# Shaping an antibody Fv against a Planctomycetota response regulatory domain

The target, from a Planctomycetota response regulatory domain-containing protein: MSMKIMIVDPDWYFLSQARGILEDCGHQVAQQSDPAEAMERAAQWRPDVILANVELPEVSDGELLGQFAAIRPRPAILLVSALDRFDKAWHAWQRGGDEVLFKPILHPSELHVAIRVARENALCPEKRPAADRFPLAISA

The starting Fv: VH: EVQLLESGGGLVQPGGSLRLSCAASGFTFSKHIMTWVRQAPGKGLEWVSSIQPGSSKTYYADSVKGRFTISRDNSKNTLYLQMNSLRAEDTAVYYCAKEPGIIGGTYTDGLWGRGTLVTVSS VL: DIQMTQSPSSLSASVGDRVTITCRASQSISLQLNWYQQKPGKAPKLLIYAASRLQSGVPSRFSGSGSGTDFTLTISSLQPEDFATYYCQQYFRIPLTFGQGTKLEIK

In silico complex, binder last:
């Protein structure tokens, strides 16, 4: 089904790649590299899914995640992280988000699966997966 | 076999124009980020412009913004660079590059063409 | 803009040597770093993307490591065909930027 998907990530390459994967399936994609503008745009456009990069301080401290979760209807929130940033991913996960996707993506299905899981978890928050998504960050 | 072949370089006077072409084959051209990079004689590499896959979203270095236009024709598997108001400092070898990508299910390596020389001289 | 600084600017080494080239970004670029090899009169060749992932056909003696701001290209046992200029490049934010290059020469 066609969805509205907003990507809040300063990573030029990830934005370009993810946009291509999602538009190839008929989704509408909005790119937002600046978190300061992201909430205003999300409130106006009302995305079905928001991808949010944990390297952004506003995401990792949970402030922006709380603002996104207040939008009605509530978007699913997919956290995006580089593999070397387990600490930030874990920190953001503890504060919200419905699923996490680790970069780099090696197959387009990783993105589609992560989005589907995020949407399911947004409906049933008590089923969020636990620590096995953050091996090194948890053990430190 | 992925191939990129640039053409359209040559000698031009300051203030003149050139259009560079890059013929692509061996990959799904429309699904990949394409980039122009230049190298002045004896100098390092300088990013010039990039274009996103399947869209008109374009990006330019400040040194060329307003003078150069990147475009793509996905039906002809061809990348273009329209260069207007050329200056002596635009003299360089211009390389066409495909960024690495996985759009469409299969990862493909990044690759550069052989380059085409642009000389801006009175 | 993100500045990329390579070290050293030039390096002399013998066949069989272990060679290390470093690249520092002025701000975090996560893992979004490429390494290129360029021989005189030739186009650059992408060796490594995403800091550590080898392109097809690149010999296993090449490796990349690092994240954030500090990155390293290592050649474990230098071969005659490895004498070239090496560039790092970030692709995290526009404008995309290259290091100034490291020329690797035969000793």
């Amino acid at each position: 089904m066609s969805m509205k998907i907003m990507i809040v990530d300063p990573d030029w390459y990830f934005l370009s790649q993810a946009r291509g994967i999602l538009e190839d399936c008929g989704h509408q994609v909005a790119q937002q590299s600046d978190p300061a503008e992201a909430m205003e745009r999300a409130a106006q456009w009302r995305p079905d899914v928001i991808l949010a990069n944990v390297e952004l301080p506003e995401v990792s401290d949970g402030e922006l995640l709380g603002q996104f979760a207040a939008i009605r209807p509530r978007p699913a929130i997919l956290l995006v992280s580089a593999l070397d940033r387990f600490d930030k991913a874990w920190h953001a996960w503890q504060r919200g988000g419905d699923e996490v996707l680790f970069k780099p993506i090696l197959h387009p299905s990783e993105l589609h699966v992560a989005i589907r899981v995020a949407r399911e978890n947004a409906l049933c928050p008590e089923k969020r997966p636990a620590a096995d998504r953050f091996p090194l960050a948890i053990s430190a | 076999e992925v191939q990129l072949l640039e053409s359209g370089g040559g000698l031009v006077q300051p203030g003149g124009s050139l259009r560079l072409s890059c013929a692509a084959s061996g990959f799904t051209f429309s699904k990949h980020i394409m980039t122009w990079v230049r190298q002045a004689p004896g100098k390092g590499l300088e990013w010039v412009s990039s274009i996103q896959p399947g869209s008109s979203k374009t990006y330019y270095a400040d040194s060329v913004k307003g003078r150069f236009t990147i475009s793509r024709d996905n039906s002809k598997n061809t990348l273009y660079l329209q260069m207007n108001s050329l200056r002596a400092e635009d003299t360089a070898v211009y390389y066409c590059a495909k960024e690495p990508g996985i759009i469409g299910g299969t990862y493909t390596d990044g690759l550069w063409g052989r380059g085409t020389l642009v000389t801006v001289s009175s | 803009d993100i500045q990329m600084t390579q070290s050293p600017s030039s390096l002399s080494a013998s066949v069989g040597d272990r060679v290390t080239i470093t690249c520092r970004a002025s701000q975090s670029i996560s893992l979004q770093l490429n390494w290129y090899q360029q021989k005189p009169g030739k186009a650059p060749k992408l060796l490594i993307y995403a800091a550590s992932r080898l392109q097809s056909g690149v010999p296993s003696r090449f490796s990349g490591s690092g994240s954030g701001t500090d990155f390293t290209l290592t050649i474990s046992s230098l071969q005659p065909e490895d004498f070239a200029t090496y560039y790092c490049q970030q692709y995290f934010r526009i404008p995309l930027t290259f290091g100034q290059g490291t020329k690797l020469e035969i000793k």

The Fv sits on a target helix bearing Trp12, Tyr13 and Ser16, with Pro10 and Asp11 just before it and Asp24 farther along. Neighbouring loops contribute Asp84, Ile105 and Leu106. Binder residues are marked VH or VL, and unmarked residues are the target's. Numbering runs sequentially along each chain and follows no antibody scheme. All structures and binding outcomes here are computed, not measured.

## 1. VH S55K and VH I102P

VH Ser55, in CDR-H2, has no stable contact, while VH Ile102, in CDR-H3, lies against Ile105 and Leu106. With these changes, predicted affinity rises, and both are carried forward.

VH Lys55 reaches Glu23, and VH Pro102 extends the old packing to His107 and Pro108. VH Tyr107 and VL Arg53 also settle onto Leu106. A positive charge near Glu23 and a stiffer loop could each help, but their effects cannot be separated.

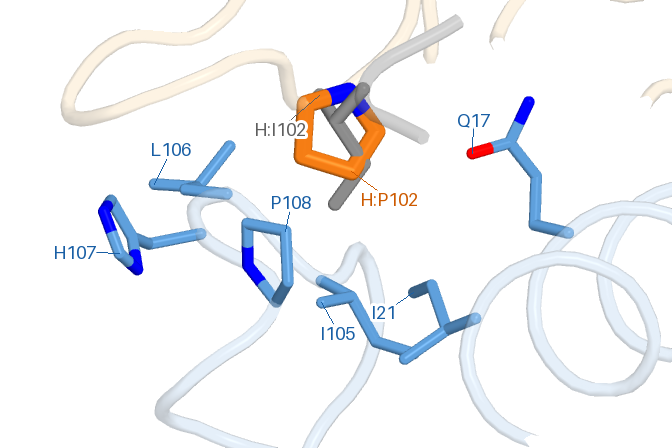
VH I102P beside Ile105, Leu106, His107 and Pro108, with the old side chain gray, the new one orange and target residues blue. In every panel, a dashed line is a polar contact in that particular model; some don't hold up in repeat predictions, and the text doesn't count them.

## 2. VH G104A and VL S30G

VH Gly104 grazes Pro108, and VL Ser30, in CDR-L1, is in marginal contact with Glu55 and Ala82. Built from the best design so far, this candidate is predicted to be the weaker binder and is dropped.

VH Ala104 finds no lasting partner, and VL Gly30 only skims Ala82 and Asp84. VH Tyr107 leaves Leu106, and VL Leu31 leaves Ala82. Removing one glycine and adding another may disturb how these loops present their other residues.

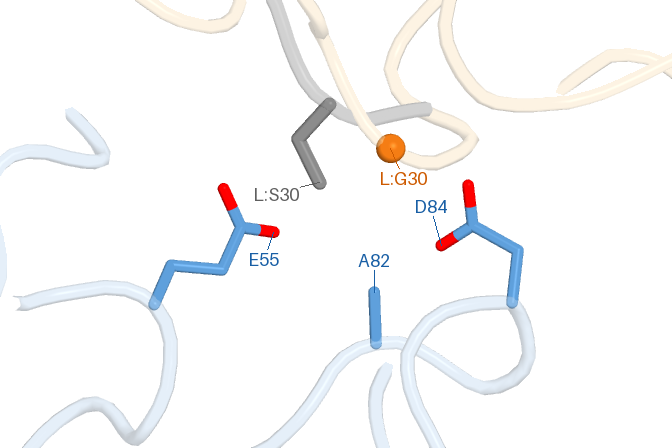
VL S30G near Glu55, Ala82 and Asp84.

## 3. VL L31I and VL Q32L

In CDR-L1, VL Leu31 rests on Ala82 and VL Gln32 hydrogen-bonds to Asp11. The candidate suffers a large predicted loss of affinity and is set aside.

The model cannot place it reliably, so its contacts cannot be read. Leucine has no side-chain donor for Asp11, which is one plausible cause, though the branched VL Ile31 may contribute.

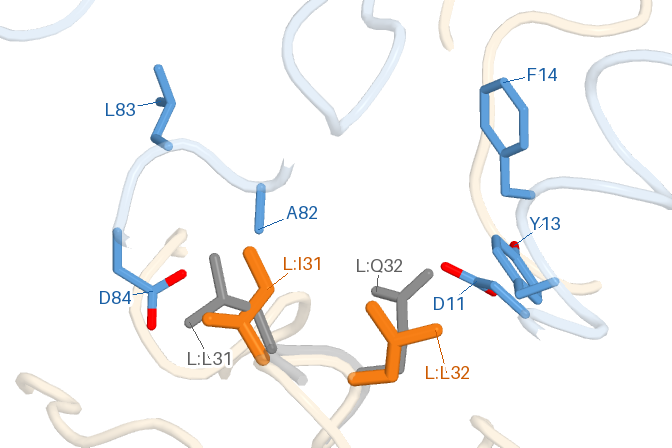
VL Q32L and VL L31I near Asp11, Tyr13, Phe14, Ala82 and Asp84.

## 4. VL F92L

VL Phe92, in CDR-L3, covers Pro10 and Asp11 and makes a backbone-to-backbone hydrogen bond with Trp12. With this single change, modelled affinity falls, so the phenylalanine stays.

VL Leu92 keeps the backbone bond and the Asp11 contact but misses Pro10. Nearby CDR-L1 packing loosens too, and new VH contacts do not compensate. Aromatic rings stack well against proline, so the shorter leucine probably gives up a useful surface.

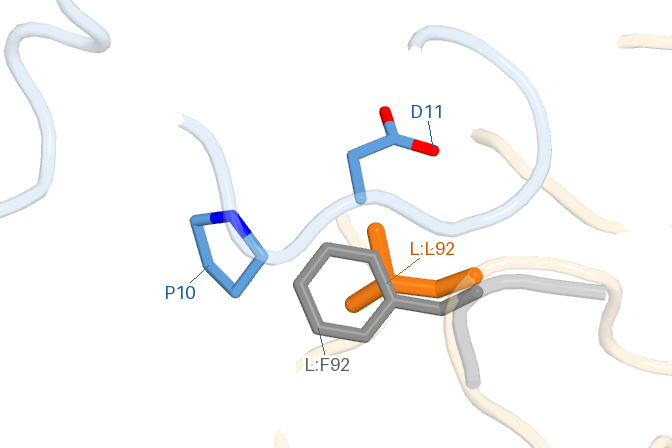
VL F92L beside Pro10 and Asp11.

## 5. VH K57R and VH Y59N

In CDR-H2, VH Lys57 brushes Arg19 and VH Tyr59 leans on Trp12. This candidate is the stronger binder in the prediction and becomes the best design so far.

VH Arg57 forms a salt bridge with Glu23 and lies against Arg19, while VH Asn59 hydrogen-bonds to Trp12. Arginines can stack despite their like charge, especially with a carboxylate nearby. Either new polar contact could account for the gain.

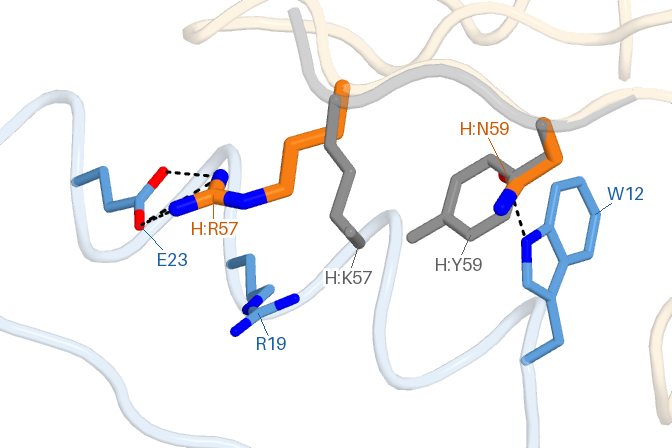
VH K57R and VH Y59N with Trp12, Arg19 and Glu23.

## 6. VH S50Y and VL I94V

VH Ser50, in CDR-H2, and VL Ile94, in CDR-L3, both press against Trp12. The candidate loses much of its predicted affinity and is discarded.

No trustworthy pose emerges. Tyrosine probably crowds the space Trp12 occupies, while valine may withdraw some packing from the same pocket.

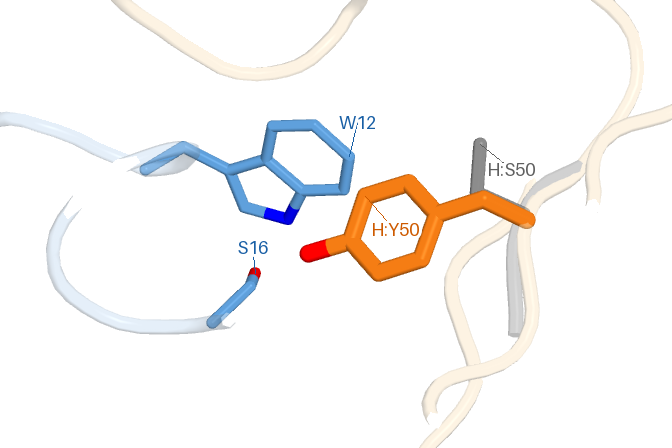
VH S50Y laid onto the earlier design's pose, beside Trp12 and Ser16.

## 7. VH K55Y and VH N59H

VH Lys55 lies against Glu23, and VH Asn59 holds its hydrogen bond to Trp12. With these changes, computed affinity falls sharply, and neither is kept.

VH Tyr55 still meets Glu23 but offers no positive charge. VH His59 hardly reaches Trp12, and VH Tyr107 slips off Leu106. The lost charge pairing and the lost hydrogen bond are both reasonable suspects.

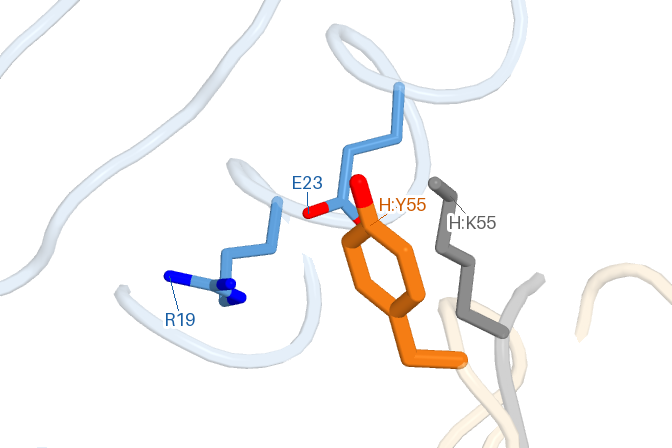
VH K55Y near Arg19 and Glu23.

## 8. VH R57D and VL Q32S

VH Arg57 pairs with Glu23 and contacts Arg19, while VL Gln32 bonds to Asp11. This candidate is predicted to bind far more weakly than the best design so far, which stands.

VH Asp57 makes a salt bridge with Arg19 instead, and VL Ser32 scarcely touches Asp11. CDR-H3 shifts its contacts from Leu106 and His107 toward Gln17. The new bridge is evidently not enough, perhaps because aspartate brings like charge near Glu23 or because serine is too short for Asp11.

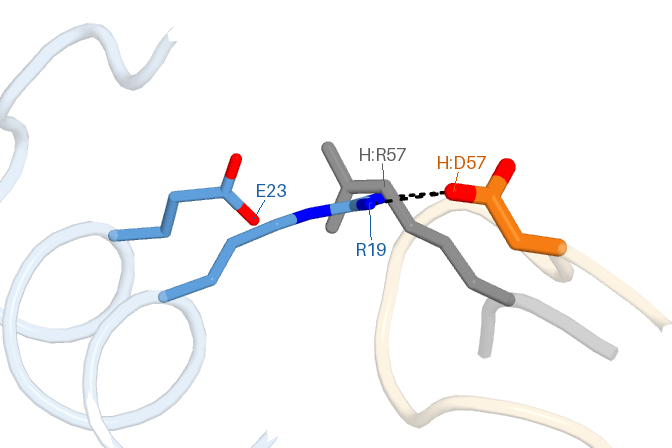
VH R57D with Arg19 and Glu23.

## 9. VH P102S

In the best design so far, VH Pro102 sits against Gln17, Leu106 and His107. The serine variant gains predicted affinity and is carried forward.

VH Ser102 itself only grazes Gln17 and Pro108, but its neighbour VH Ile103 now packs against Gln17, Gly20 and Ile21. Releasing the proline's constraint probably lets that isoleucine settle onto the helix, where Gly20 leaves room. This seems to outweigh the contacts given up, including a backbone bond from VH Gly105 to His107.

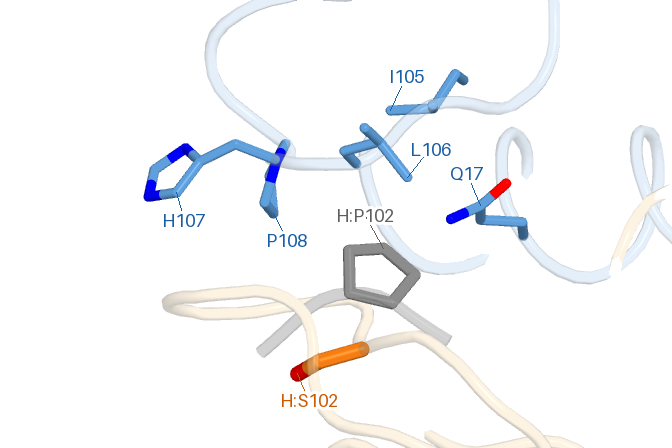
VH P102S near Gln17, Leu106, His107 and Pro108.

## 10. VH G105A and VL Y91L

VH Gly105 lightly touches His107 and Pro108, and VL Tyr91, in CDR-L3, rests on Tyr13. With these changes, modelled affinity rises, giving a new best design so far.

VH Ala105 remains peripheral. VL Leu91 keeps the Tyr13 packing and adds a backbone-to-backbone hydrogen bond to it. VL Gln32 also meets Tyr13, and VH Ile33 closes on Trp12. The smaller leucine may let the helix seat more snugly, although the alanine could help by steadying CDR-H3.

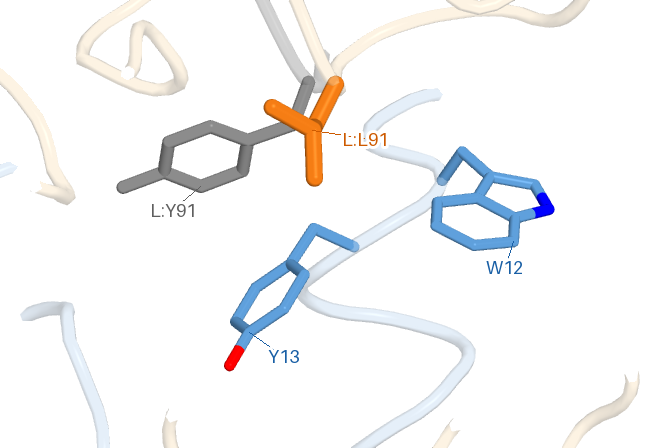
VL Y91L beside Trp12 and Tyr13.

## 11. VH I33R and VL Y49L

VH Ile33, in CDR-H1, contacts Trp12, Tyr13 and Ser16, and the framework residue VL Tyr49 lies on Pro104. This candidate is by far the weaker binder in the prediction and is not retained.

Its placement is too uncertain to interpret. A long, charged arginine would likely fit poorly against the two aromatics, and leucine removes a ring from Pro104. Either could be responsible.

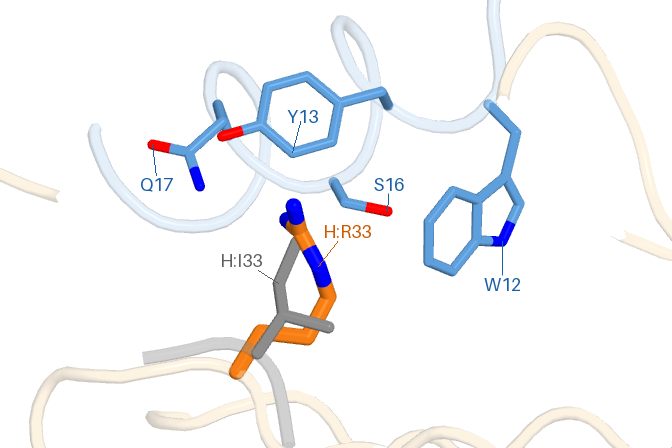
VH I33R laid onto the earlier design's pose, near Trp12, Tyr13, Ser16 and Gln17.

## 12. VL S30I and VL F92W

VL Ser30 now hydrogen-bonds to Glu55, while VL Phe92 covers Pro10 and Asp11 and bonds to the Trp12 backbone. The candidate loses predicted affinity and is dropped.

VL Trp92 preserves those contacts, but VL Ile30 can only lean on Glu55, and VH Ile33 loses Trp12. Putting a hydrocarbon in place of a hydroxyl beside a carboxylate is a likely cost, though the larger ring may also shift the fit.

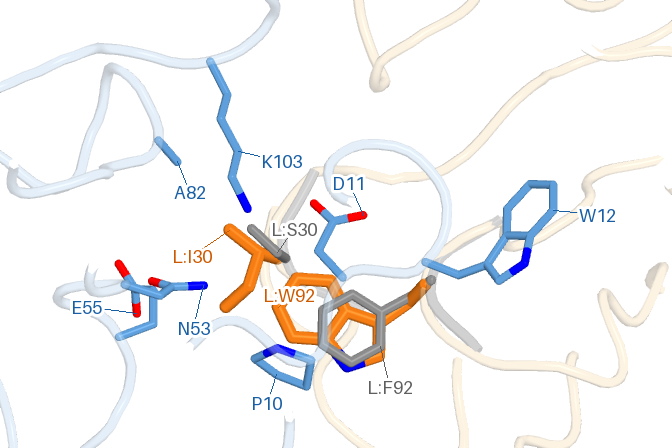
VL F92W and VL S30I near Pro10, Asp11, Trp12, Glu55 and Ala82.

## 13. VL S30H and VL F92K

The starting points are again VL Ser30, bonded to Glu55, and VL Phe92, over Pro10 and Asp11. With these changes, computed affinity drops steeply, and the best design so far stands.

VL His30 touches Glu55 without a hydrogen bond. VL Lys92 keeps the Trp12 backbone bond and meets Asp11, but forms no salt bridge and loses Pro10. Packing by VH Ile33 and VH Ile103 also thins. Nearby acids apparently do not make lysine a substitute for the ring, though the histidine may share the blame.

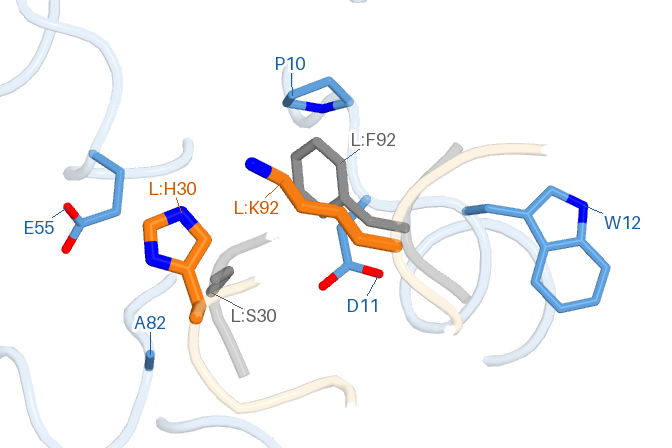
VL F92K and VL S30H near Pro10, Asp11, Trp12, Glu55 and Ala82.

## 14. VL Q32L and VL L91I

VL Gln32 bonds to Asp11 and touches Tyr13, while VL Leu91 holds Tyr13 through packing and a backbone bond. This candidate is expected to be a much weaker binder and is set aside.

VL Ile91 keeps those interactions and adds Trp12. VL Leu32 still packs against Asp11 and Tyr13, but the hydrogen bond is gone. Every candidate replacing VL Gln32 fares far worse, which points to that bond, although the change is never tested alone.

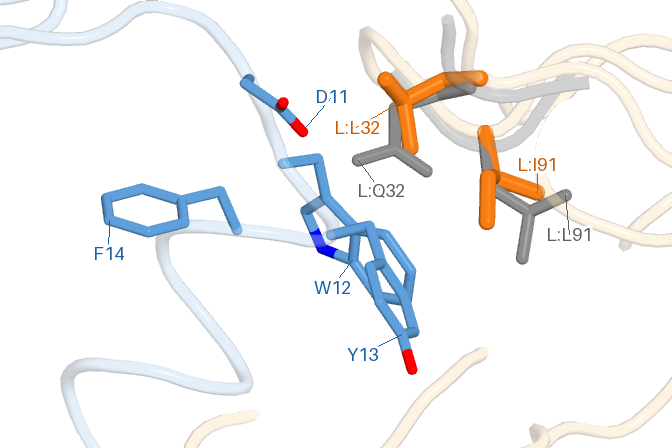
VL Q32L and VL L91I with Asp11, Trp12, Tyr13 and Phe14.

## The resulting design

Candidate 10 is the best overall, with a confidently modelled interface and far stronger predicted binding than the start. It differs by VH S55K, K57R, Y59N, I102S and G105A, and by VL Y91L.

Its sequence: VH: EVQLLESGGGLVQPGGSLRLSCAASGFTFSKHIMTWVRQAPGKGLEWVSSIQPGKSRTNYADSVKGRFTISRDNSKNTLYLQMNSLRAEDTAVYYCAKEPGSIGATYTDGLWGRGTLVTVSS VL: DIQMTQSPSSLSASVGDRVTITCRASQSISLQLNWYQQKPGKAPKLLIYAASRLQSGVPSRFSGSGSGTDFTLTISSLQPEDFATYYCQQLFRIPLTFGQGTKLEIK

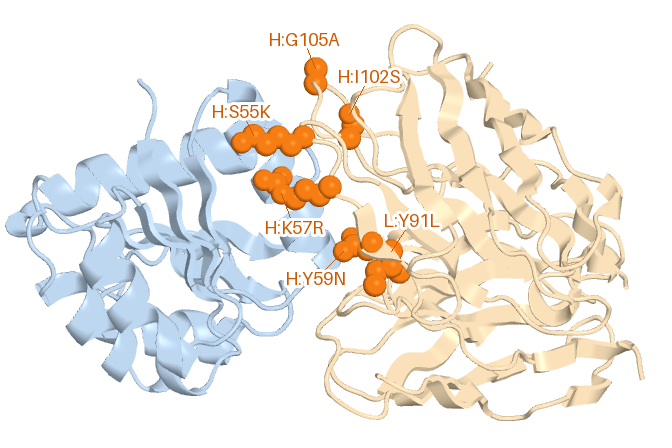
The whole final complex, with the target pale blue, the binder pale orange and side chains that differ from the start shown as orange spheres.

## What this target wants

The predictions favor a snug, uncharged pocket around Trp12 and Tyr13, built from VH Ile33, a small VH Ser50, and VL Leu91, Ile94 and Leu96. Phenylalanine suits VL 92, where it covers Pro10. On CDR-H3, they favor serine over proline at VH 102, apparently so that VH Ile103 can lie on the helix.

Around that core, they favor polar partners: VL Gln32 for Asp11, VL Ser30 for Glu55 and VH Asn59 for Trp12. Positive side chains at VH 55 and 57 suit Glu23, and VH Lys31 pairs with Asp24.

Most of these preferences rest on paired changes, so individual assignments are tentative. The predictions argue against adding bulk or charge to the Trp12 pocket, removing the ring from Pro10, and trading a hydrogen bond to an acidic residue for packing alone.